Which side chains suit a DUF192 domain surface? A minibinder worked through one step at a time

The target is a DUF192 domain-containing protein from Myxococcia, and the starting design is a 64-residue minibinder that pairs a small sheet with helices. The model gives no settled position for this starting design on the target, so there are no trustworthy contacts to describe yet. Everything below, structures and outcomes alike, is what a structure prediction model expects, not something measured, and real binding may differ. Each step tries one or more swaps on the current lead. A variant that ranks better becomes the lead, and otherwise its swaps are dropped.

Target sequence: MKRGRIPCFTLMTALLVLACSNADSEPPPDAWVEIESKRIAVELAETPADQAKGLGYREDLPWNTGMYFTYDRPAFYSFWMKGMRFPIDIVWIRAGRIVDLHRDVPFEPGGNGPTLQPREIIDAVLEVPAGYAAANGWRIGNRVRLDRPNEASNPTH

Starting binder sequence: MSDKIKEALVFGPKGQGPYPAIKLKNGKVTVDVYEDDEFLYEIELTLEEAKKLFPNAIDYLEKQ

Modelled complex:
Amino acid sequence: MKRGRIPCFTLMTALLVLACSNADSEPPPDAWVEIESKRIAVELAETPADQAKGLGYREDLPWNTGMYFTYDRPAFYSFWMKGMRFPIDIVWIRAGRIVDLHRDVPFEPGGNGPTLQPREIIDAVLEVPAGYAAANGWRIGNRVRLDRPNEASNPTH
Amino acid sequence: MSDKIKEALVFGPKGQGPYPAIKLKNGKVTVDVYEDDEFLYEIELTLEEAKKLFPNAIDYLEKQ
């Protein structure tokens, strides 16, 4: 309603184009991730362009949400905090299990921040708000399940 | 003999450019360099050299 960044005149003057404005309600998530009975709404980062950008330049990441990165090949993947405006937890995943965790990863305003690497080969990464992994007691060995609402197959490539 | 992961791929940020595939066998390290998933060349490293360049990958491979 009168929340945040939506000025009243924008809603009043753009009656016919309400569906096209930034005043739209939040879209449904791309998928859900379940870890230890905790279900998180996620955006999927499946293309190289999406993976490179990640959560960069976002204003925030709401609690109980995240970004889930998928890779075709198990390997060591470096992650960076370039363009980040808030700290995060990084959950490193292989074959549906947590294999490493980096908690409270700091960001550097206007800079790249740290670059991080897992201690194990991984095929997926979950980024969540800083402190989220600790708040939910997540640890190495926990099972990770990705739940796609209407798409069962992996994306192309 | 059991099947285990015999190599480690190391992608940099954004996954761009040539990348190494690191193999450790009998204390010897070979590094196959790929670009766009095509083999370019192979080099050999001592274990000490490889530990300086790829510490996480070598630590992983030694645990296999």

Step 1 makes two swaps in the binder's second helix, Y60W and K63R. What Tyr60 and Lys63 touched before can't be said, because the starting pose is unsettled. The predicted effect is positive, and both swaps carry forward. Trp60 now packs against the target's Phe76, Glu120 and Ile121 and hydrogen-bonds to Glu120. Arg63 forms a salt bridge with Glu120, and its side chain hydrogen-bonds to the backbone of the target's Arg119. A broad aromatic beside Phe76 and a positive charge beside Glu120 are a likely reason, though the two swaps can't be separated.

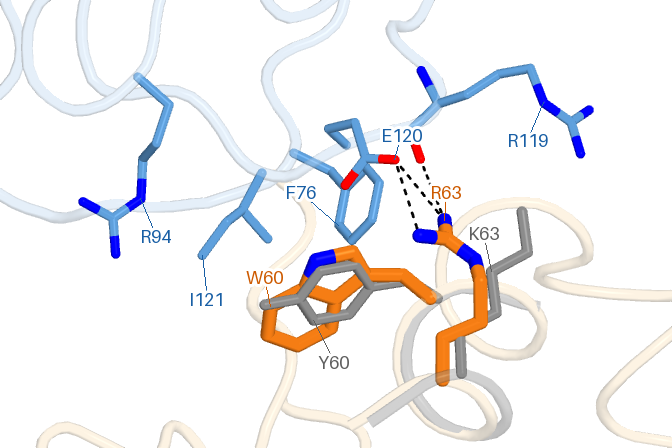
Close-up of Y60W and K63R, with the old side chains in gray, the new ones in orange, and target residues including Phe76, Arg119, Glu120 and Ile121 in blue. Only one of the repeated predictions is pictured each time, with dashes for its possible hydrogen bonds; the text follows the consensus of the predictions, so the two can differ.

Step 2 stays in that helix with A57K and R63N. Ala57 packs on the target's Phe76, while Arg63 holds the Glu120 salt bridge and the Arg119 backbone hydrogen bond. Here the predicted effect is strongly negative, and the lead stands. The variant loses its settled pose, so no new contacts can be read. Asn is shorter than Arg and uncharged, so it can't replace the salt bridge, and Lys puts a charge where a small nonpolar residue faced an aromatic ring. Either could contribute.

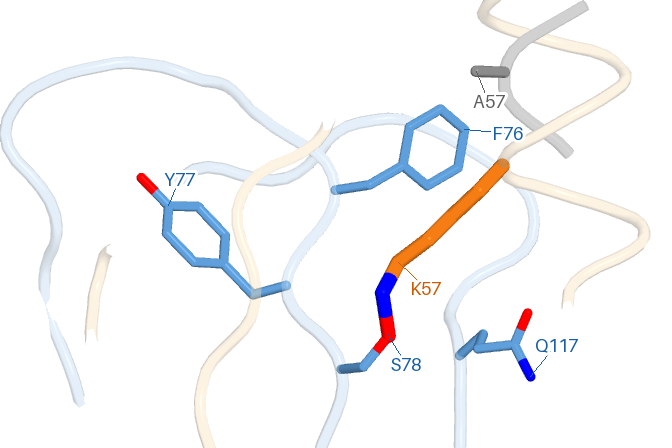
Close-up of A57K, with the target's Phe76, Tyr77, Ser78 and Gln117 drawn.

Step 3 moves to the first two strands and the loop between them: F11M, K14L and Y19W. Phe11 packs on the target's Ala75 and Tyr77, and its backbone pairs with Phe76 and Ser78. Lys14 packs on Trp80 but lies near Lys82, a like charge. Tyr19 only grazes Arg73. The predicted effect turns out negative, so all three are dropped. Met11 keeps the backbone pairing but loses Ala75. Leu14 shifts its packing to Gln51 and Ala52 and gains a backbone pairing with Ser78, and Trp19 packs on Arg73. With contacts both gained and lost, the interface doesn't clearly explain the drop; the loss of the aromatic ring at position 11 is one candidate.

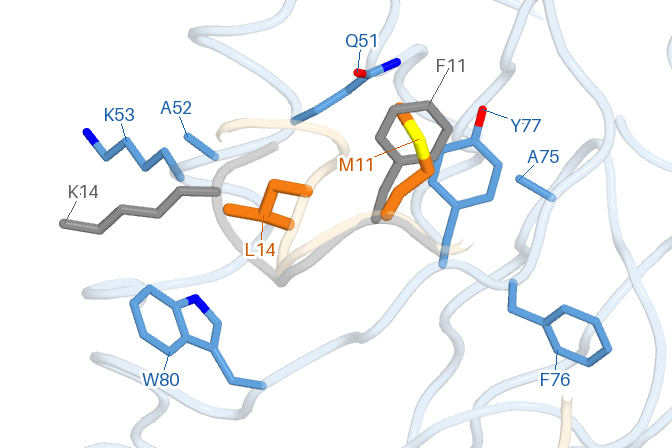
Close-up of F11M and K14L, with target residues including Gln51, Ala52, Ala75, Tyr77 and Trp80 drawn.

Step 4 returns to position 11 with F11Y, joined by P20V and E42S. Phe11 has the contacts just described, while Pro20 and Glu42, both on strands, have no steady contact with the target. This time the predicted effect is strongly positive, and the variant becomes the current lead. Tyr11 still packs on Ala75 and Tyr77 and now hydrogen-bonds to the target's Arg73, though its backbone pairs only with Phe76. Nearby, Leu9 gains packing on Ala75, and Lys14 gains packing on Gln51 and a backbone hydrogen bond to Tyr71. A ring that also offers a polar group suits a spot between nonpolar residues and an arginine, but Val20 and Ser42 may help in ways the contacts don't show.

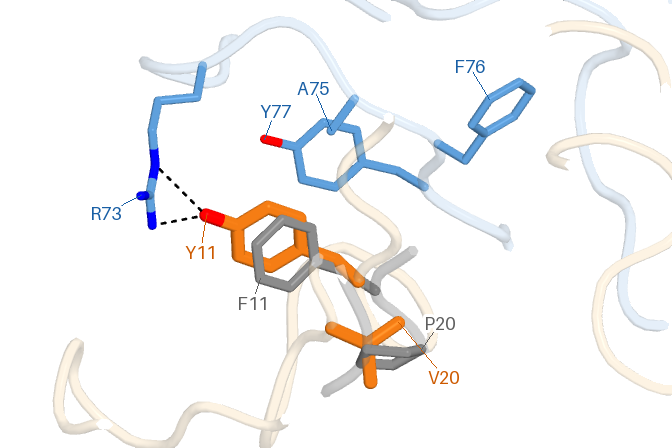
Close-up of F11Y and P20V, with the target's Arg73, Ala75, Phe76 and Tyr77 drawn.

Step 5 reworks the loop with G12T, K14P and G15D. In the new lead, Lys14 is busy: it packs on the target's Gln51, Ala52, Phe79 and Trp80, and its backbone bonds with Tyr71 and Ser78. Gly12 grazes Ser78, and Gly15 grazes Tyr71 and Tyr77. The predicted effect is negative. Pro14 keeps only faint touches, Thr12 has no steady contact, and Asp15 brushes Pro48 and Ala52. Gln16 also loses its hold on Pro48 and Ala52, though it gains a hydrogen bond to Gln51. Proline is much shorter than lysine, which probably accounts for some of the lost packing.

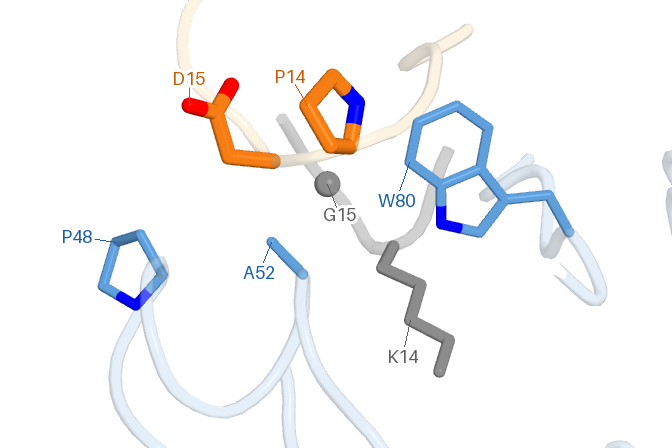
Close-up of K14P and G15D, with the old binder laid onto the new pose and the target's Pro48, Ala52 and Trp80 drawn.

Step 6 keeps G12T but pairs it with K14F and G15S, at the same three positions and against the same contacts. Once more the lead holds, as the predicted effect is negative. Phe14 packs on the target's Trp80 and nothing else, losing both backbone bonds, and Thr12 and Ser15 make no steady contact. Gln16 again lets go of Pro48 and Ala52. Aromatic stacking against one tryptophan seems not to repay the wider contact of lysine.

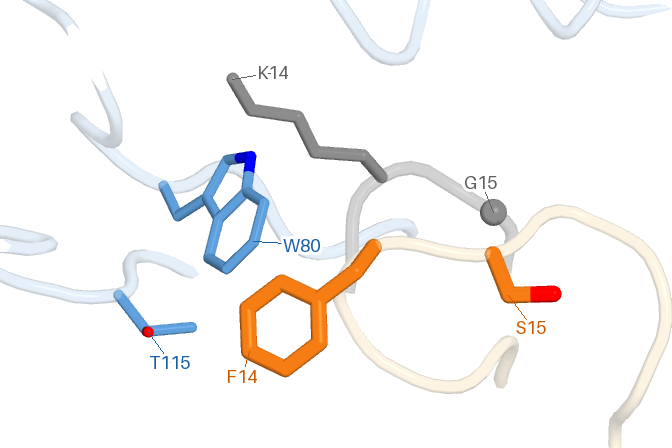
Close-up of K14F and G15S, with the old binder laid onto the new pose and the target's Trp80 and Thr115 drawn.

Step 7 combines L9E on the first strand with A57L on the second helix. Leu9 packs on the target's Arg73 and Ala75 and pairs through its backbone with Phe76; Ala57 packs on Phe76. The model expects a strongly negative effect. Glu9 does form a salt bridge with Arg73, and Leu57 still packs on Phe76, yet Trp60 loses its hydrogen bond to Glu120, and Arg63 loses the one to Arg119's backbone. One plausible reading is that the larger Leu57 crowds the helix away from its neighbors' partners.

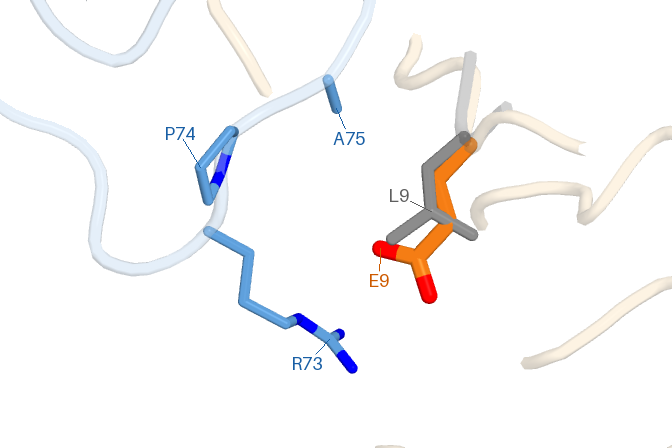
Close-up of L9E, with the target's Arg73, Pro74 and Ala75 drawn.

Step 8 tries Y11L and D37K. Both old residues engage the target's Arg73, Tyr11 by a hydrogen bond and Asp37, in a loop, by a salt bridge. Strongly negative is the predicted effect. Leu11 keeps its backbone pairing with Phe76 and packing on Tyr77 but can't hydrogen-bond through its side chain, and Lys37 has no steady contact. Putting a positive charge where a negative one met an arginine is an obvious suspect, though the swaps came together.

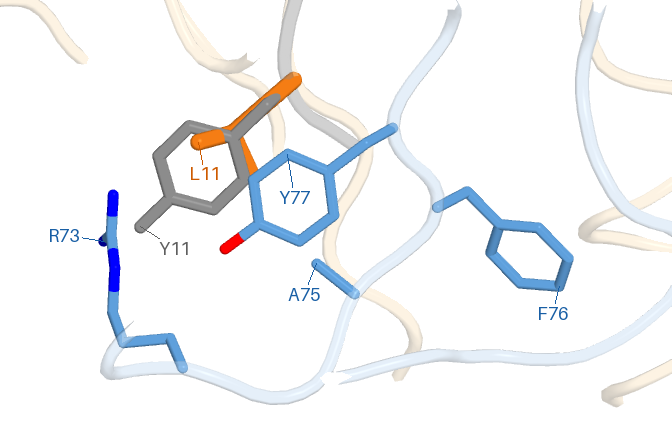
Close-up of Y11L, with the target's Arg73, Ala75, Phe76 and Tyr77 drawn.

Step 9 tests A8L and P13D. Ala8, on the first strand, packs on the target's Phe76, and Pro13, in the loop, packs on Trp80. The predicted effect is again strongly negative. Both new residues keep those same partners, while Leu9 loses Ala75 and Lys14 loses Ala52. These modest losses don't fully explain so large a drop, though a charged Asp against Trp80 is a less natural match than proline.

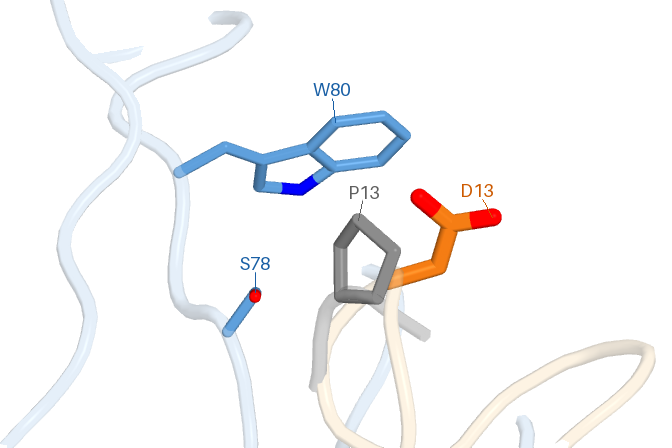
Close-up of P13D, with the target's Ser78 and Trp80 drawn.

Step 10 brings back K14F and G15S, now with D59G. Lys14 and Gly15 have the contacts given earlier, and Asp59, on the second helix, only grazes the target's Arg119. The predicted effect is negative. As before, Phe14 packs on Trp80 alone, and Gln16 loses Ala52 and its bond to Pro48's backbone, though it now packs on Pro48. Ser15 merely brushes the surface, and Gly59 touches nothing steadily. The narrower reach of Phe14 is the likeliest cause.

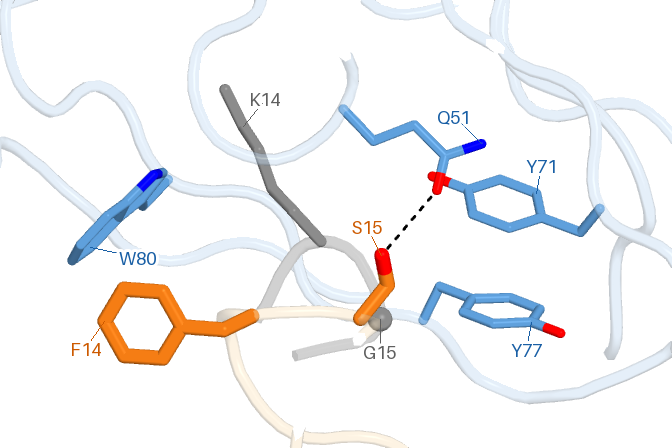
Close-up of K14F and G15S, with the old binder laid onto the new pose and the target's Gln51, Tyr71, Tyr77 and Trp80 drawn.

Step 11 makes three swaps, A8L, Y11W and Q16G. Ala8 packs on the target's Phe76, Tyr11 bonds to Arg73 and packs on Ala75 and Tyr77, and Gln16 hydrogen-bonds to Pro48's backbone while packing on Ala52. The lead survives, for the predicted effect is strongly negative. Trp11 gains a backbone pairing with Ser78 but loses Arg73 and Ala75; Gly16, with no side chain to offer, loses everything; Leu8 still packs on Phe76. Losing polar contacts at 11 and 16 together probably matters.

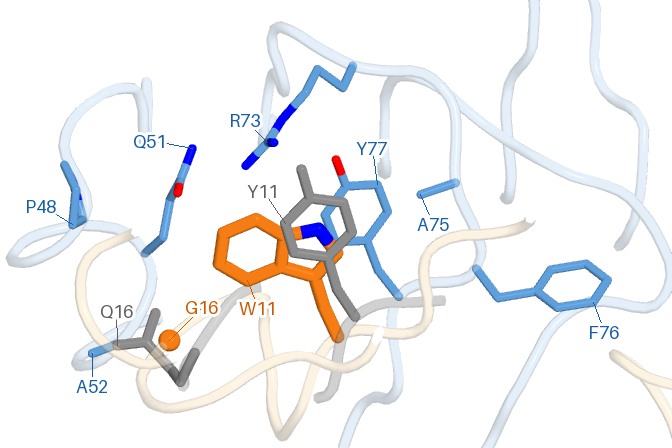
Close-up of Y11W and Q16G, with target residues including Pro48, Ala52, Arg73, Ala75 and Tyr77 drawn.

Step 12 spans the interface with K14H, A57V and W60Q. Lys14 has its broad loop contacts, Ala57 packs on the target's Phe76, and Trp60 packs on Phe76, Glu120 and Ile121 with a hydrogen bond to Glu120. A strongly negative effect is predicted. His14 keeps most of the old contacts and adds some, including Phe69. The losses are on the helix: Gln60 no longer reaches Glu120, and Arg63 drops both its salt bridge and its backbone bond. The trouble therefore seems to lie with the helix swaps, where Gln lacks Trp's aromatic surface.

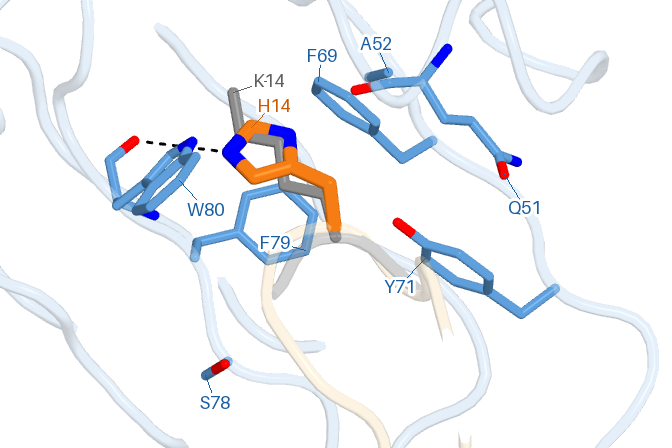
Close-up of K14H, with target residues including Gln51, Phe69, Tyr71, Phe79 and Trp80 drawn.

Step 13 combines K14I, G15E and N56T. Asn56, on the second helix, packs on the target's Phe76 and hydrogen-bonds to Pro118's backbone; Lys14 and Gly15 are as before. The predicted effect is strongly negative. Ile14 packs on Pro48, Gln51 and Ala52 but loses Phe79 and Trp80. Glu15 gains several contacts, including hydrogen bonds to the backbones of Asp72 and Arg73, yet sits near Asp72's like charge. Thr56 packs on Phe76 and Arg119 without the Pro118 bond. That repulsion at Asp72 may offset what Glu15 gains.

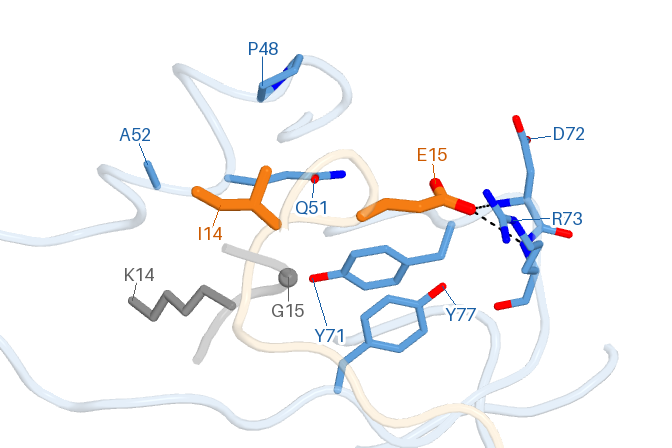
Close-up of K14I and G15E, with the old binder laid onto the new pose and target residues including Gln51, Ala52, Tyr71, Asp72 and Arg73 drawn.

Step 14 offers Y11F, D37A and N56L. The old residues supply a hydrogen bond to the target's Arg73, a salt bridge to the same arginine, and a hydrogen bond to Pro118's backbone. The predicted effect is strongly negative, and the pose is no longer settled, so no new contacts can be described. All three swaps remove a polar or charged group that had a partner, which is a reasonable explanation for the set but not for any one member.

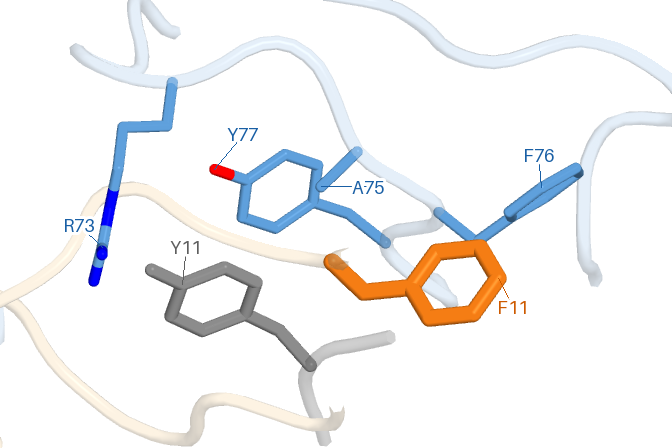
Close-up of Y11F, with the variant laid onto the earlier design's pose and the target's Arg73, Ala75, Phe76 and Tyr77 drawn.

Step 15 tries L9F, V10A and R63H. Leu9 packs on the target's Arg73 and Ala75, Val10 packs on Phe76, and Arg63 holds Glu120 and Arg119. A negative effect is predicted. Phe9 loses Ala75, Ala10 only grazes Phe76, and His63 has no steady contact. Lys14 also loses Ala52 and Trp80. Smaller bulk at 10 and the missing salt bridge at 63 both fit the result.

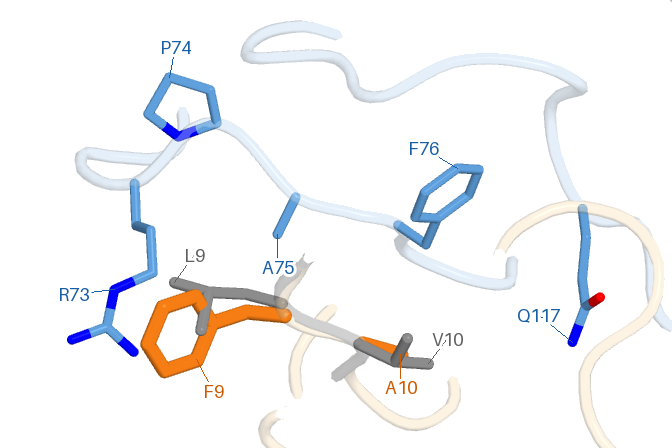
Close-up of L9F and V10A, with target residues including Arg73, Ala75 and Phe76 drawn.

Step 16 puts large aromatics at two positions, K14W and A57Y. Lys14 has its wide loop contacts, and Ala57 packs on the target's Phe76. The predicted effect is strongly negative. Trp14 merely skims Pro48 and Ala52, and Gln16 loses both its partners. Tyr57 still packs on Phe76, but Asn56 no longer does. Size is the likely problem, at one position or both.

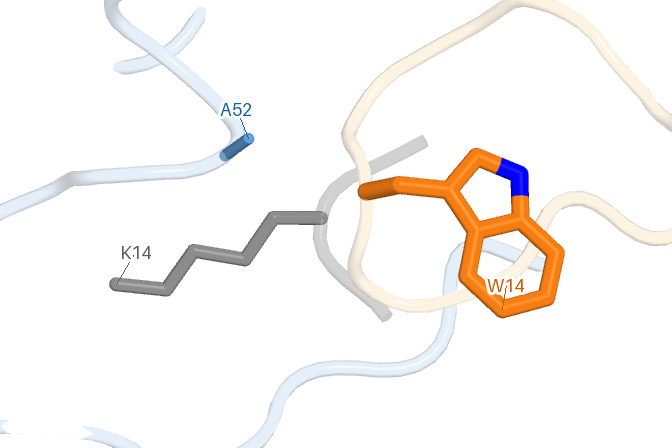
Close-up of K14W, with the old binder laid onto the new pose and the target's Ala52 drawn.

Step 17 pairs K14F with I5V. Ile5, in a loop, has no steady target contact, so this is the closest look at Phe14 without other interface swaps. The predicted effect is negative. Phe14 now keeps Gln51, Phe79, Trp80 and the backbone pairing with Ser78, but loses Ala52 and the backbone bond to Tyr71. Val5 touches nothing steadily, so the poorer fit of a rigid ring at 14 is the likelier reason.

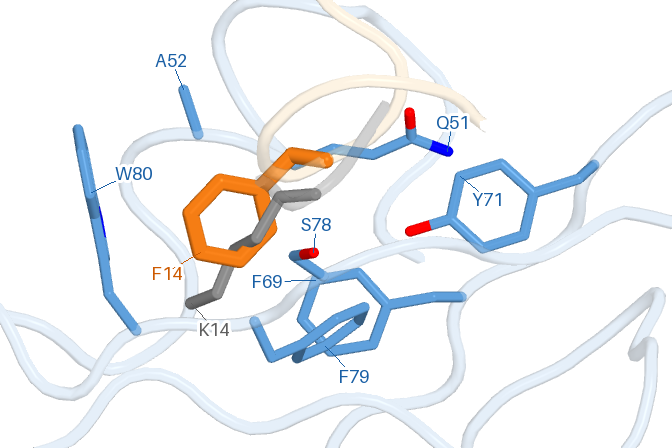
Close-up of K14F, with target residues including Gln51, Ala52, Tyr71, Phe79 and Trp80 drawn.

Step 18 changes D37G, N56Y and A57L together. Asp37 has its salt bridge with the target's Arg73, Asn56 its packing on Phe76 and bond to Pro118's backbone, and Ala57 its packing on Phe76. The predicted effect is strongly negative, with no settled pose to examine. Gly37 can't supply the lost charge, and two larger side chains near Phe76 may crowd the helix.

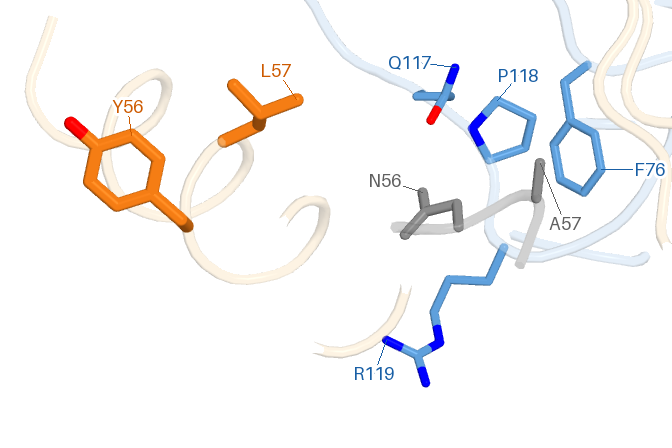
Close-up of N56Y and A57L, with the variant laid onto the earlier design's pose and the target's Phe76, Gln117, Pro118 and Arg119 drawn.

Step 19 swaps L9R, K14L and G15M. Leu9 packs on the target's Arg73 and Ala75, Lys14 has its broad contacts, and Gly15 only grazes the surface. The predicted effect is strongly negative. Arg9 still packs there but now sits by Arg73, a like charge, and both Tyr11 and Tyr19 lose their hydrogen bonds to that arginine. Leu14 packs on Trp80 alone, and Met15 finds no steady contact. Charge repulsion at Arg73 is a likely contributor.

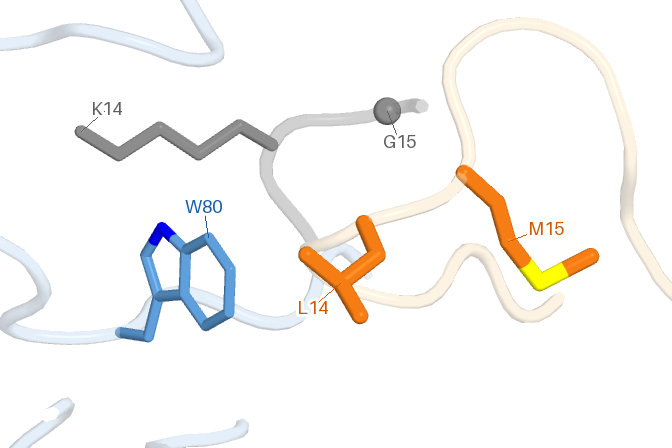
Close-up of K14L and G15M, with the old binder laid onto the new pose and the target's Trp80 drawn.

The overall best is therefore the lead from step 4, which carries Y60W, K63R, F11Y, P20V and E42S. Its predicted gain over the starting design is large, and its modelled pose is a confident one.

Final binder sequence: MSDKIKEALVYGPKGQGPYVAIKLKNGKVTVDVYEDDEFLYSIELTLEEAKKLFPNAIDWLERQ

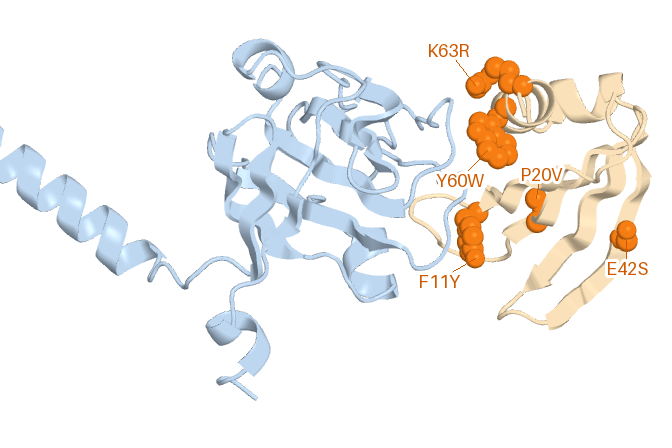
The whole final complex, with the target in pale blue, the binder in pale orange, and the side chains that differ from the start shown as orange spheres.

What does this target want from a binder? The predictions favor a first strand that runs along the target's Phe76, with small Ala8, Leu9 and Val10 in place and Tyr11 giving both a ring and a hydrogen bond to Arg73. Arg73 also favors a negative charge at 37; Lys, Ala and Gly there all appear in much weaker variants, though never alone. At 14, a long lysine is favored over every replacement tried, with K14F the best isolated; histidine kept the contacts, so its case stays open. Gln16 and the small Gly15 beside it look worth keeping. On the second helix, the predictions favor small Ala57 against Phe76, polar Asn56 near Pro118, aromatic Trp60, and Arg63 to pair with Glu120. The things to avoid are extra bulk at 57, positive charge near Arg73, and the loss of positive charge beside Glu120. Most of these swaps were tested in company, so each is a lean, not a rule.